# Reshaping a minibinder against the cyclin-dependent kinases regulatory subunit

The surface our binder covered was a face of β-sheet, lined with tyrosines, histidines and aliphatic side chains and bordered by loops carrying acidic residues. It belonged to a eukaryotic cyclin-dependent kinases regulatory subunit. All structures and binding outcomes here were computed by a model, and none were measured experimentally.

The target: MSASPHDFYYSNKYSDDRYEYRHVHVPKDLVRLIPKDRLMSEKEWRSLGIQQSQGWVHYMIHTPERHVLLFRRPLKDIICDEKNGSVKEQVN

The starting 88-residue minibinder: MSLRERMEELAAELAALAEGDGELRLRLADVMFLQARLAKHEEEMRLVREGKIEPEENPEEALRRIVGAFEEVERLAKEAIARKRAAQ

Predicted complex (target, then binder):
Amino acid sequence: MSASPHDFYYSNKYSDDRYEYRHVHVPKDLVRLIPKDRLMSEKEWRSLGIQQSQGWVHYMIHTPERHVLLFRRPLKDIICDEKNGSVKEQVN
Amino acid sequence: MSLRERMEELAAELAALAEGDGELRLRLADVMFLQARLAKHEEEMRLVREGKIEPEENPEEALRRIVGAFEEVERLAKEAIARKRAAQ
């Protein structure tokens, strides 16, 4: 068994009537780069190494587990992104 | 009632009331996130039992964190539901 310091886990998507959601587990050695008290911009979370399609917004802080980032995007982006999933470790 | 069933019941109640209510939508998103976390935990435990992976942490501690997070979300959700119903 080996754990890469850059192992990200991307959850399956889940949705309500307006948004689709997903969460990403950031490797523990990168958690120090996550702001405690504010949401991250797209530029910021991409700089951590998160690779996902466009439209995702860091919308809420999950305080009990700082390494878990919660994302959502409007459902119309779901339709646009369904055909485009070919990025190395990125899931659409 | 199991943890999974408690989450399903709360999600259904929130979904029925969330239209036009940003707070209830956020609570529904909280529950859906925890449903996904529980599903991942259950899949990991299956793989551990099958000898395919090793757990990164004590499974009982991991589950307690999920339960604790759900209890807090449940409290917030019930308060929000009560406010919504009082406004109807």

The binder laid its second helix across this face. Its Met32 and Phe33 sat among the target's aromatic rings, while its Arg25 and Arg37 reached acidic loops on either side. We compared each mutant with the reference, the best design up to that point. Changes always refer to binder residues.

## 1. Arg37→Lys

With Arg37→Lys, predicted affinity fell sharply. The arginine, on helix 2, had rested against target His25 and formed a salt bridge with target Glu65. The mutant could not be placed reliably. Since lysine kept the charge, arginine's longer reach or flat guanidinium group probably mattered.

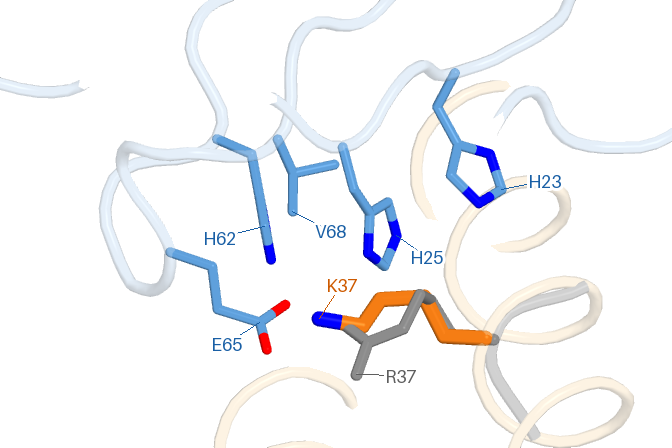
Arg37→Lys overlaid on the reference pose, with the old side chain gray, the new one orange, and target residues including His25 and Glu65 blue. Throughout, dashed lines are the polar contacts of just the one model drawn; the text counts only contacts that most of the models share.

## 2. Arg37→Met

Arg37→Met was computed to be strongly unfavorable, and no trustworthy pose emerged. Methionine offered a long chain that might lie against target His25, but no charge to pair with target Glu65.

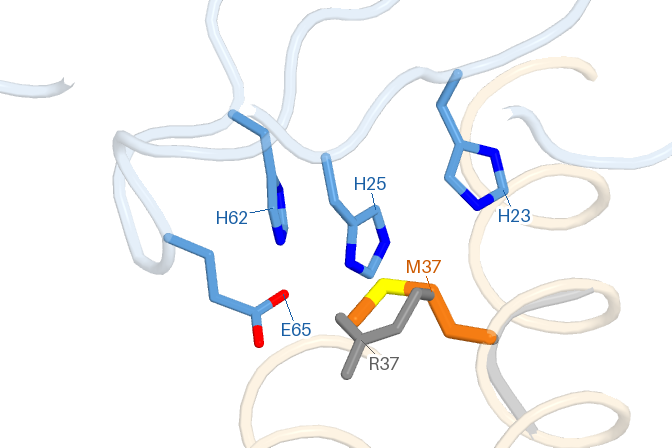
Arg37→Met overlaid on the reference pose near target His25 and Glu65.

## 3. Met32→Arg + Arg37→Met

Met32→Arg + Arg37→Met was predicted to diminish binding greatly. Binder Met32 had nestled against target Tyr14, Ser15 and Tyr21. A charge there may have been unwelcome, but the pose was uncertain, and Arg37→Met had been very costly by itself.

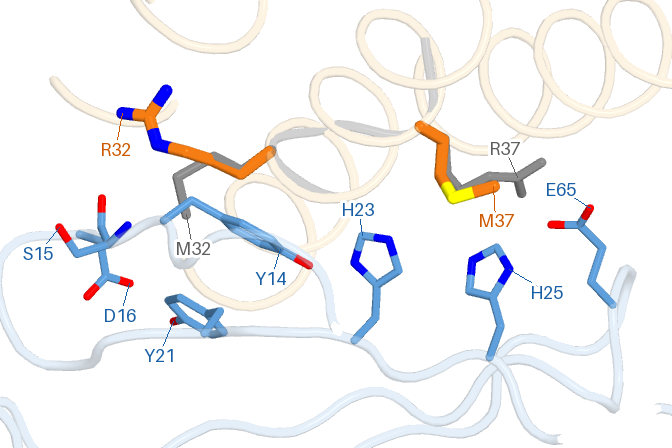
Met32→Arg + Arg37→Met on the reference pose, with target Tyr14, Tyr21, His25 and Glu65.

## 4. Ala36→Thr + Arg37→Lys

Predicted affinity fell steeply for Ala36→Thr + Arg37→Lys. The binder's small Ala36 had touched target Tyr14, where a branched threonine might crowd the ring. We had no dependable structure to check, and the lysine alone could explain the loss.

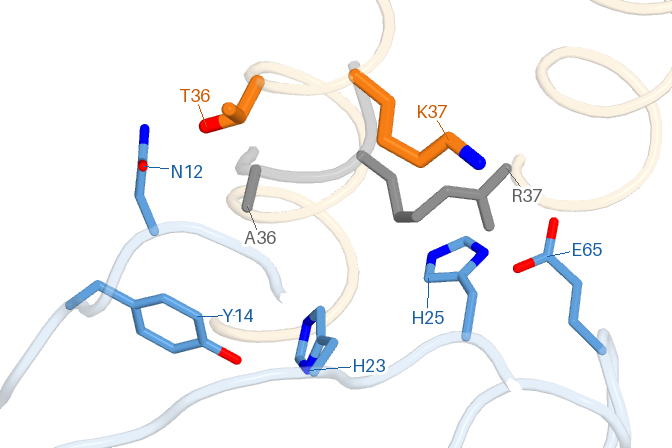
Ala36→Thr + Arg37→Lys beside target Tyr14, His25 and Glu65.

## 5. Met1→Gln + Arg37→Met

Met1→Gln + Arg37→Met was computed to be highly unfavorable, with the binder's placement unresolved. Its terminal Met1 had made no lasting target contact, so the missing arginine was the likelier cause.

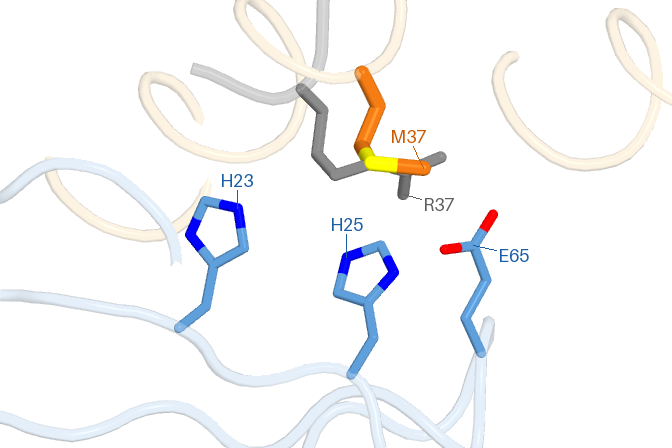
Arg37→Met with target His23, His25 and Glu65.

## 6. Leu26→Ala + Arg37→Met

Leu26→Ala + Arg37→Met brought a large fall in predicted affinity. The pair shortened a helix 2 side chain that had leaned on target Tyr59 and removed a partner of target Glu65. No clear pose remained, and the leucine's share could not be separated out.

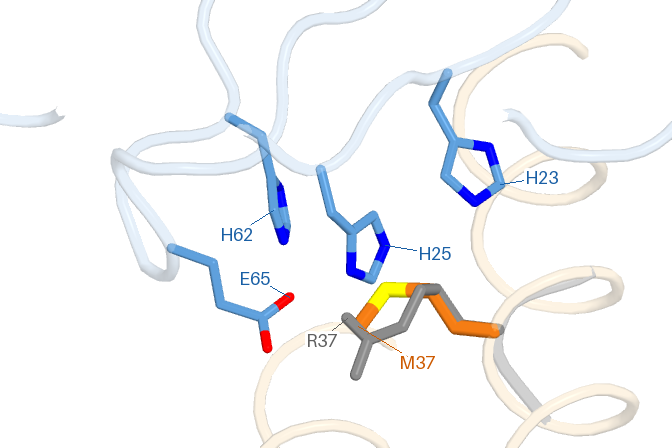
Arg37→Met superimposed on the reference pose by target His23, His25, His62 and Glu65.

## 7. Asp30→Tyr + Arg37→Gln

Asp30→Tyr + Arg37→Gln was predicted to diminish binding severely. Binder Asp30 had lain against target Met60, but the mutant's pose was too doubtful to tell us what tyrosine did there. Glutamine, though polar, could not replace the salt bridge to target Glu65.

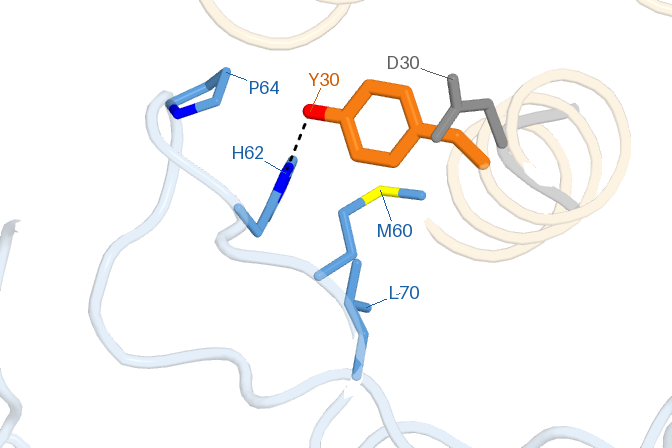
Asp30→Tyr near target Met60, His62, Pro64 and Leu70.

## 8. Phe33→Gln + Ala36→Thr

For Phe33→Gln + Ala36→Thr, predicted affinity fell far below the reference. Binder Phe33 had fitted among target Tyr14, His23, His62, Val68 and Leu70. Now the binder sat differently: its Gln33 hydrogen-bonded to target Tyr9, and its Thr36 had no steady partner. Losing the ring plausibly removed an anchor, although the threonine may have contributed.

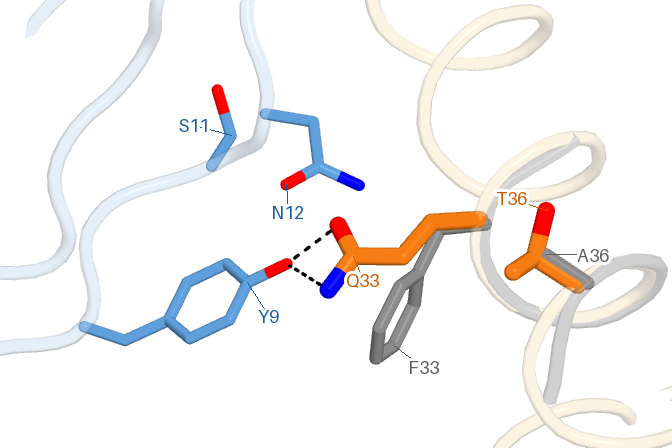
Phe33→Gln + Ala36→Thr near target Tyr9, Ser11 and Asn12, with the old binder overlaid on the new pose.

## 9. Lys40→Arg + Arg64→Ala

Lys40→Arg + Arg64→Ala was predicted to boost binding, and this mutant became the reference. Binder Arg40 lay against target Tyr9 as lysine had, perhaps offering the ring a broader surface. Position 64, on helix 3, had no steady contact either way. Around target Glu65, binder Arg37 added packing, binder Arg65 lost its salt bridge, and binder Glu57 brought a like charge close. These mixed shifts did not single out either change.

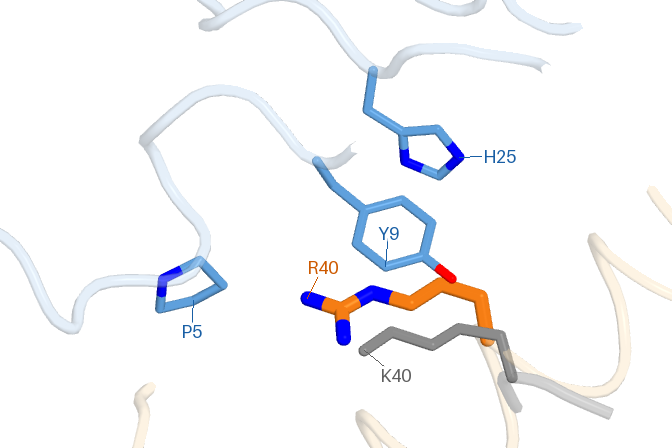
Lys40→Arg with target Pro5, Tyr9 and His25.

## 10. Arg25→His + Arg37→Lys

Against the new reference, Arg25→His + Arg37→Lys was computed to be very unfavorable. Binder Arg25 had formed salt bridges with target Asp16 and Asp17, despite the target's nearby Arg18. A shorter, mostly neutral histidine would hardly sustain them, but the pose was unreliable, and Arg37→Lys was already damaging alone.

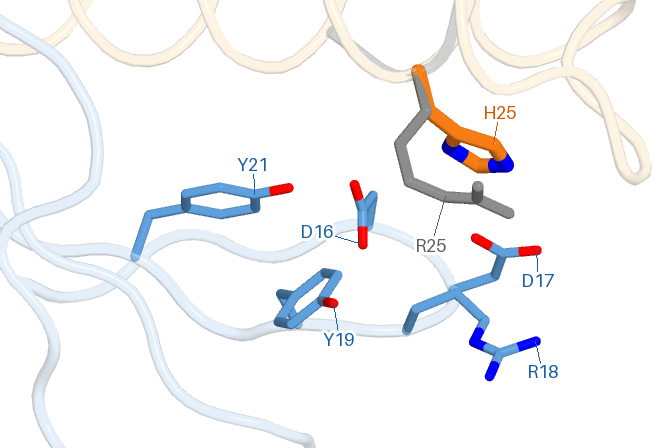
Arg25→His on the reference pose beside target Asp16, Asp17 and Arg18.

## 11. Met32→Glu + Phe33→Gln

Met32→Glu + Phe33→Gln sent predicted affinity steeply down and left no convincing complex. Both original side chains had touched target Tyr14 and its neighbors. Their polar replacements probably cost more to bury against this largely aromatic patch.

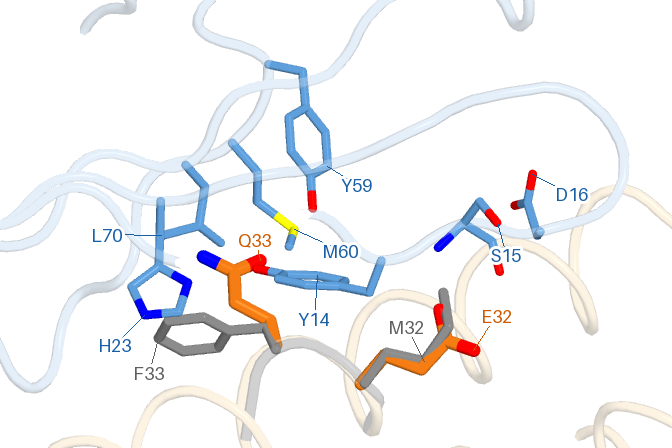
Met32→Glu + Phe33→Gln on the reference pose, with target Tyr14, Ser15, His23 and Leu70.

## 12. Met32→His

On its own, Met32→His was predicted to diminish binding drastically. There was no secure pose to inspect, but the result suggested that flexible, nonpolar methionine fitted between target Tyr14 and Tyr21 in a way that a rigid, polar ring could not.

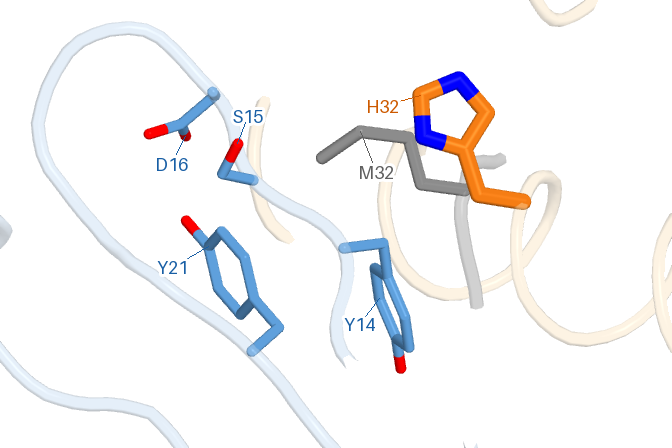
Met32→His among target Tyr14, Ser15, Asp16 and Tyr21.

## 13. Glu56→Leu

Glu56→Leu left predicted affinity essentially unchanged, so the reference stayed. Neither side chain in this binder loop contacted the target consistently. Contacts shifted elsewhere, with binder Leu26 and Ala29 meeting target Tyr59, but without evident benefit.

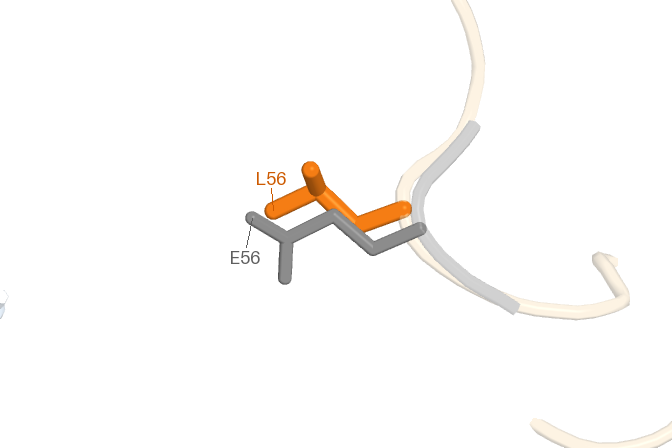
Glu56→Leu, with the old binder overlaid on the new pose and no target residue near enough to draw.

## 14. Phe33→Ala + Arg40→Lys

Predicted affinity fell heavily with Phe33→Ala + Arg40→Lys, and the binder's position became uncertain. Alanine presumably left a gap over target Val68 and Leu70. The second change restored the original lysine at the position facing target Tyr9 and may have added to the loss.

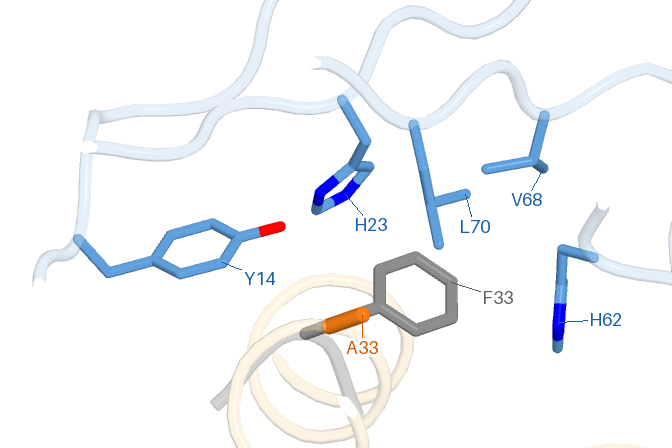
Phe33→Ala on the reference pose among target Tyr14, His23, His62, Val68 and Leu70.

## 15. Met32→Thr + Glu54→Ile

Met32→Thr + Glu54→Ile was computed to be deeply unfavorable and gave no reliable pose. Binder Glu54, in a loop, had lacked a steady target partner. Suspicion therefore fell on threonine, probably too short to span target Tyr14 and Tyr21.

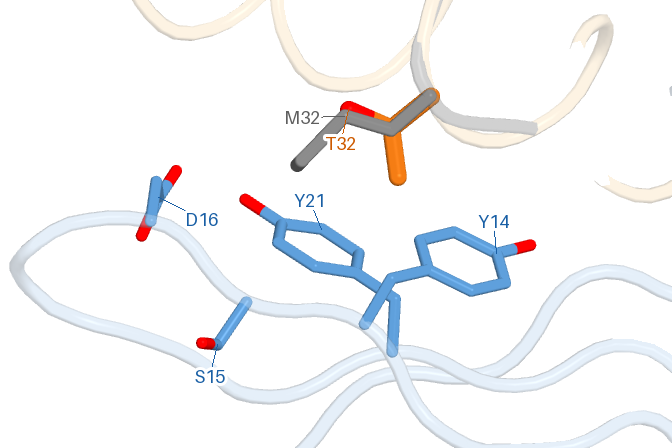
Met32→Thr overlaid on the reference pose by target Tyr14, Ser15 and Tyr21.

## 16. Leu26→Tyr + Phe33→Asn

With Leu26→Tyr + Phe33→Asn, predicted affinity plunged, and the complex was poorly defined. In this reference, binder Leu26 had only grazed target Met60, whereas binder Phe33 was surrounded by target side chains. The small, polar asparagine seemed the greater liability.

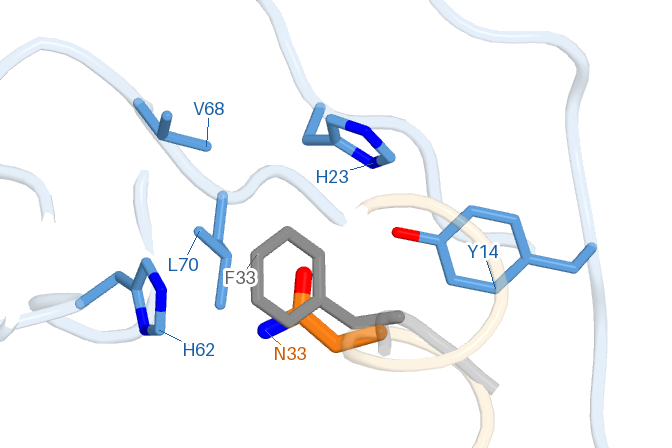
Phe33→Asn on the reference pose near target Tyr14, His23, Val68 and Leu70.

## 17. Ala15→Arg + Arg65→Val

Predicted affinity rose with Ala15→Arg + Arg65→Val, and both changes entered the reference. On helix 1, where alanine had made no regular contact, arginine reached out to hydrogen-bond with the backbone of target Ser15. On helix 3, valine settled against target Glu65, which the old arginine had by then merely brushed. Binder Leu26 also met target Tyr59, although binder Glu19 came near the like-charged target Asp17. Either change, or both, could have supplied the gain.

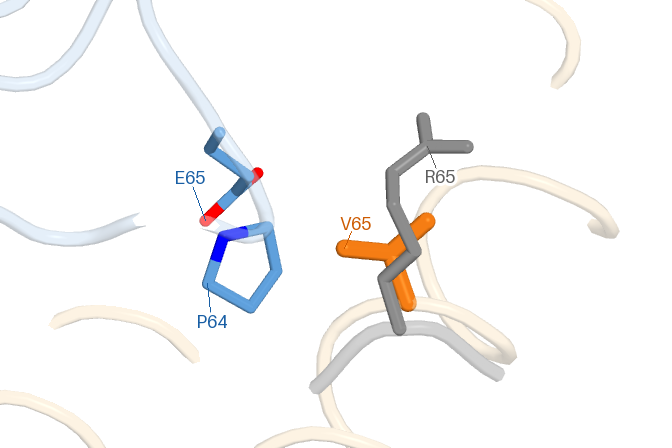
Arg65→Val beside target Pro64 and Glu65.

## 18. Asp30→Tyr

Asp30→Tyr was computed to be favorable and was kept. Aspartate had touched only target Met60. Tyrosine retained that contact, extended over target His62 and Leu70, and hydrogen-bonded to that histidine, while binder Leu26 also gained contact with target Met60. A ring with a polar tip apparently suited this partly hydrophobic patch. The same change had appeared in mutant 7, where losing Arg37 probably masked any benefit.

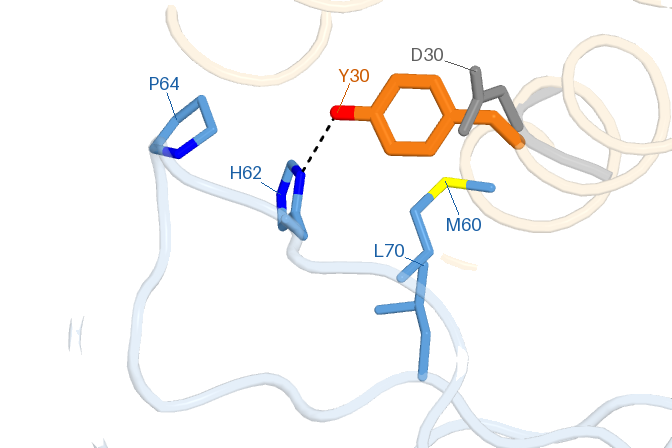
Asp30→Tyr with target Met60, His62, Pro64 and Leu70.

## What this target wanted

Mutant 18 was the best design overall, with predicted binding far better than the start. It carried Ala15→Arg + Asp30→Tyr + Lys40→Arg + Arg64→Ala + Arg65→Val.

Its sequence: MSLRERMEELAAELRALAEGDGELRLRLAYVMFLQARLARHEEEMRLVREGKIEPEENPEEALAVIVGAFEEVERLAKEAIARKRAAQ

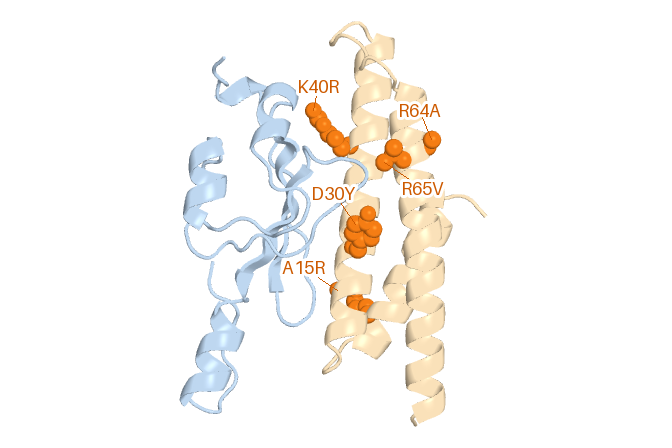
The final complex, with the target pale blue, the binder pale orange, and side chains differing from the start as orange spheres.

The predictions favored an interface carried by helix 2, with a nonpolar and aromatic center: methionine at 32 against target Tyr14 and Tyr21, phenylalanine at 33 over target Val68 and Leu70, and tyrosine at 30 beside target Met60 and His62. They specifically favored arginine at 37, facing target His25 and Glu65, where even lysine fell far short.

Around that center, the best design kept Arg25 by the target's aspartates and gained Arg15, Arg40 and Val65, though none of these was tested alone. The things to avoid, by these predictions, were replacing Arg37 and putting small or polar side chains at binder positions 32 and 33, bearing in mind that Phe33 was only ever changed alongside another residue.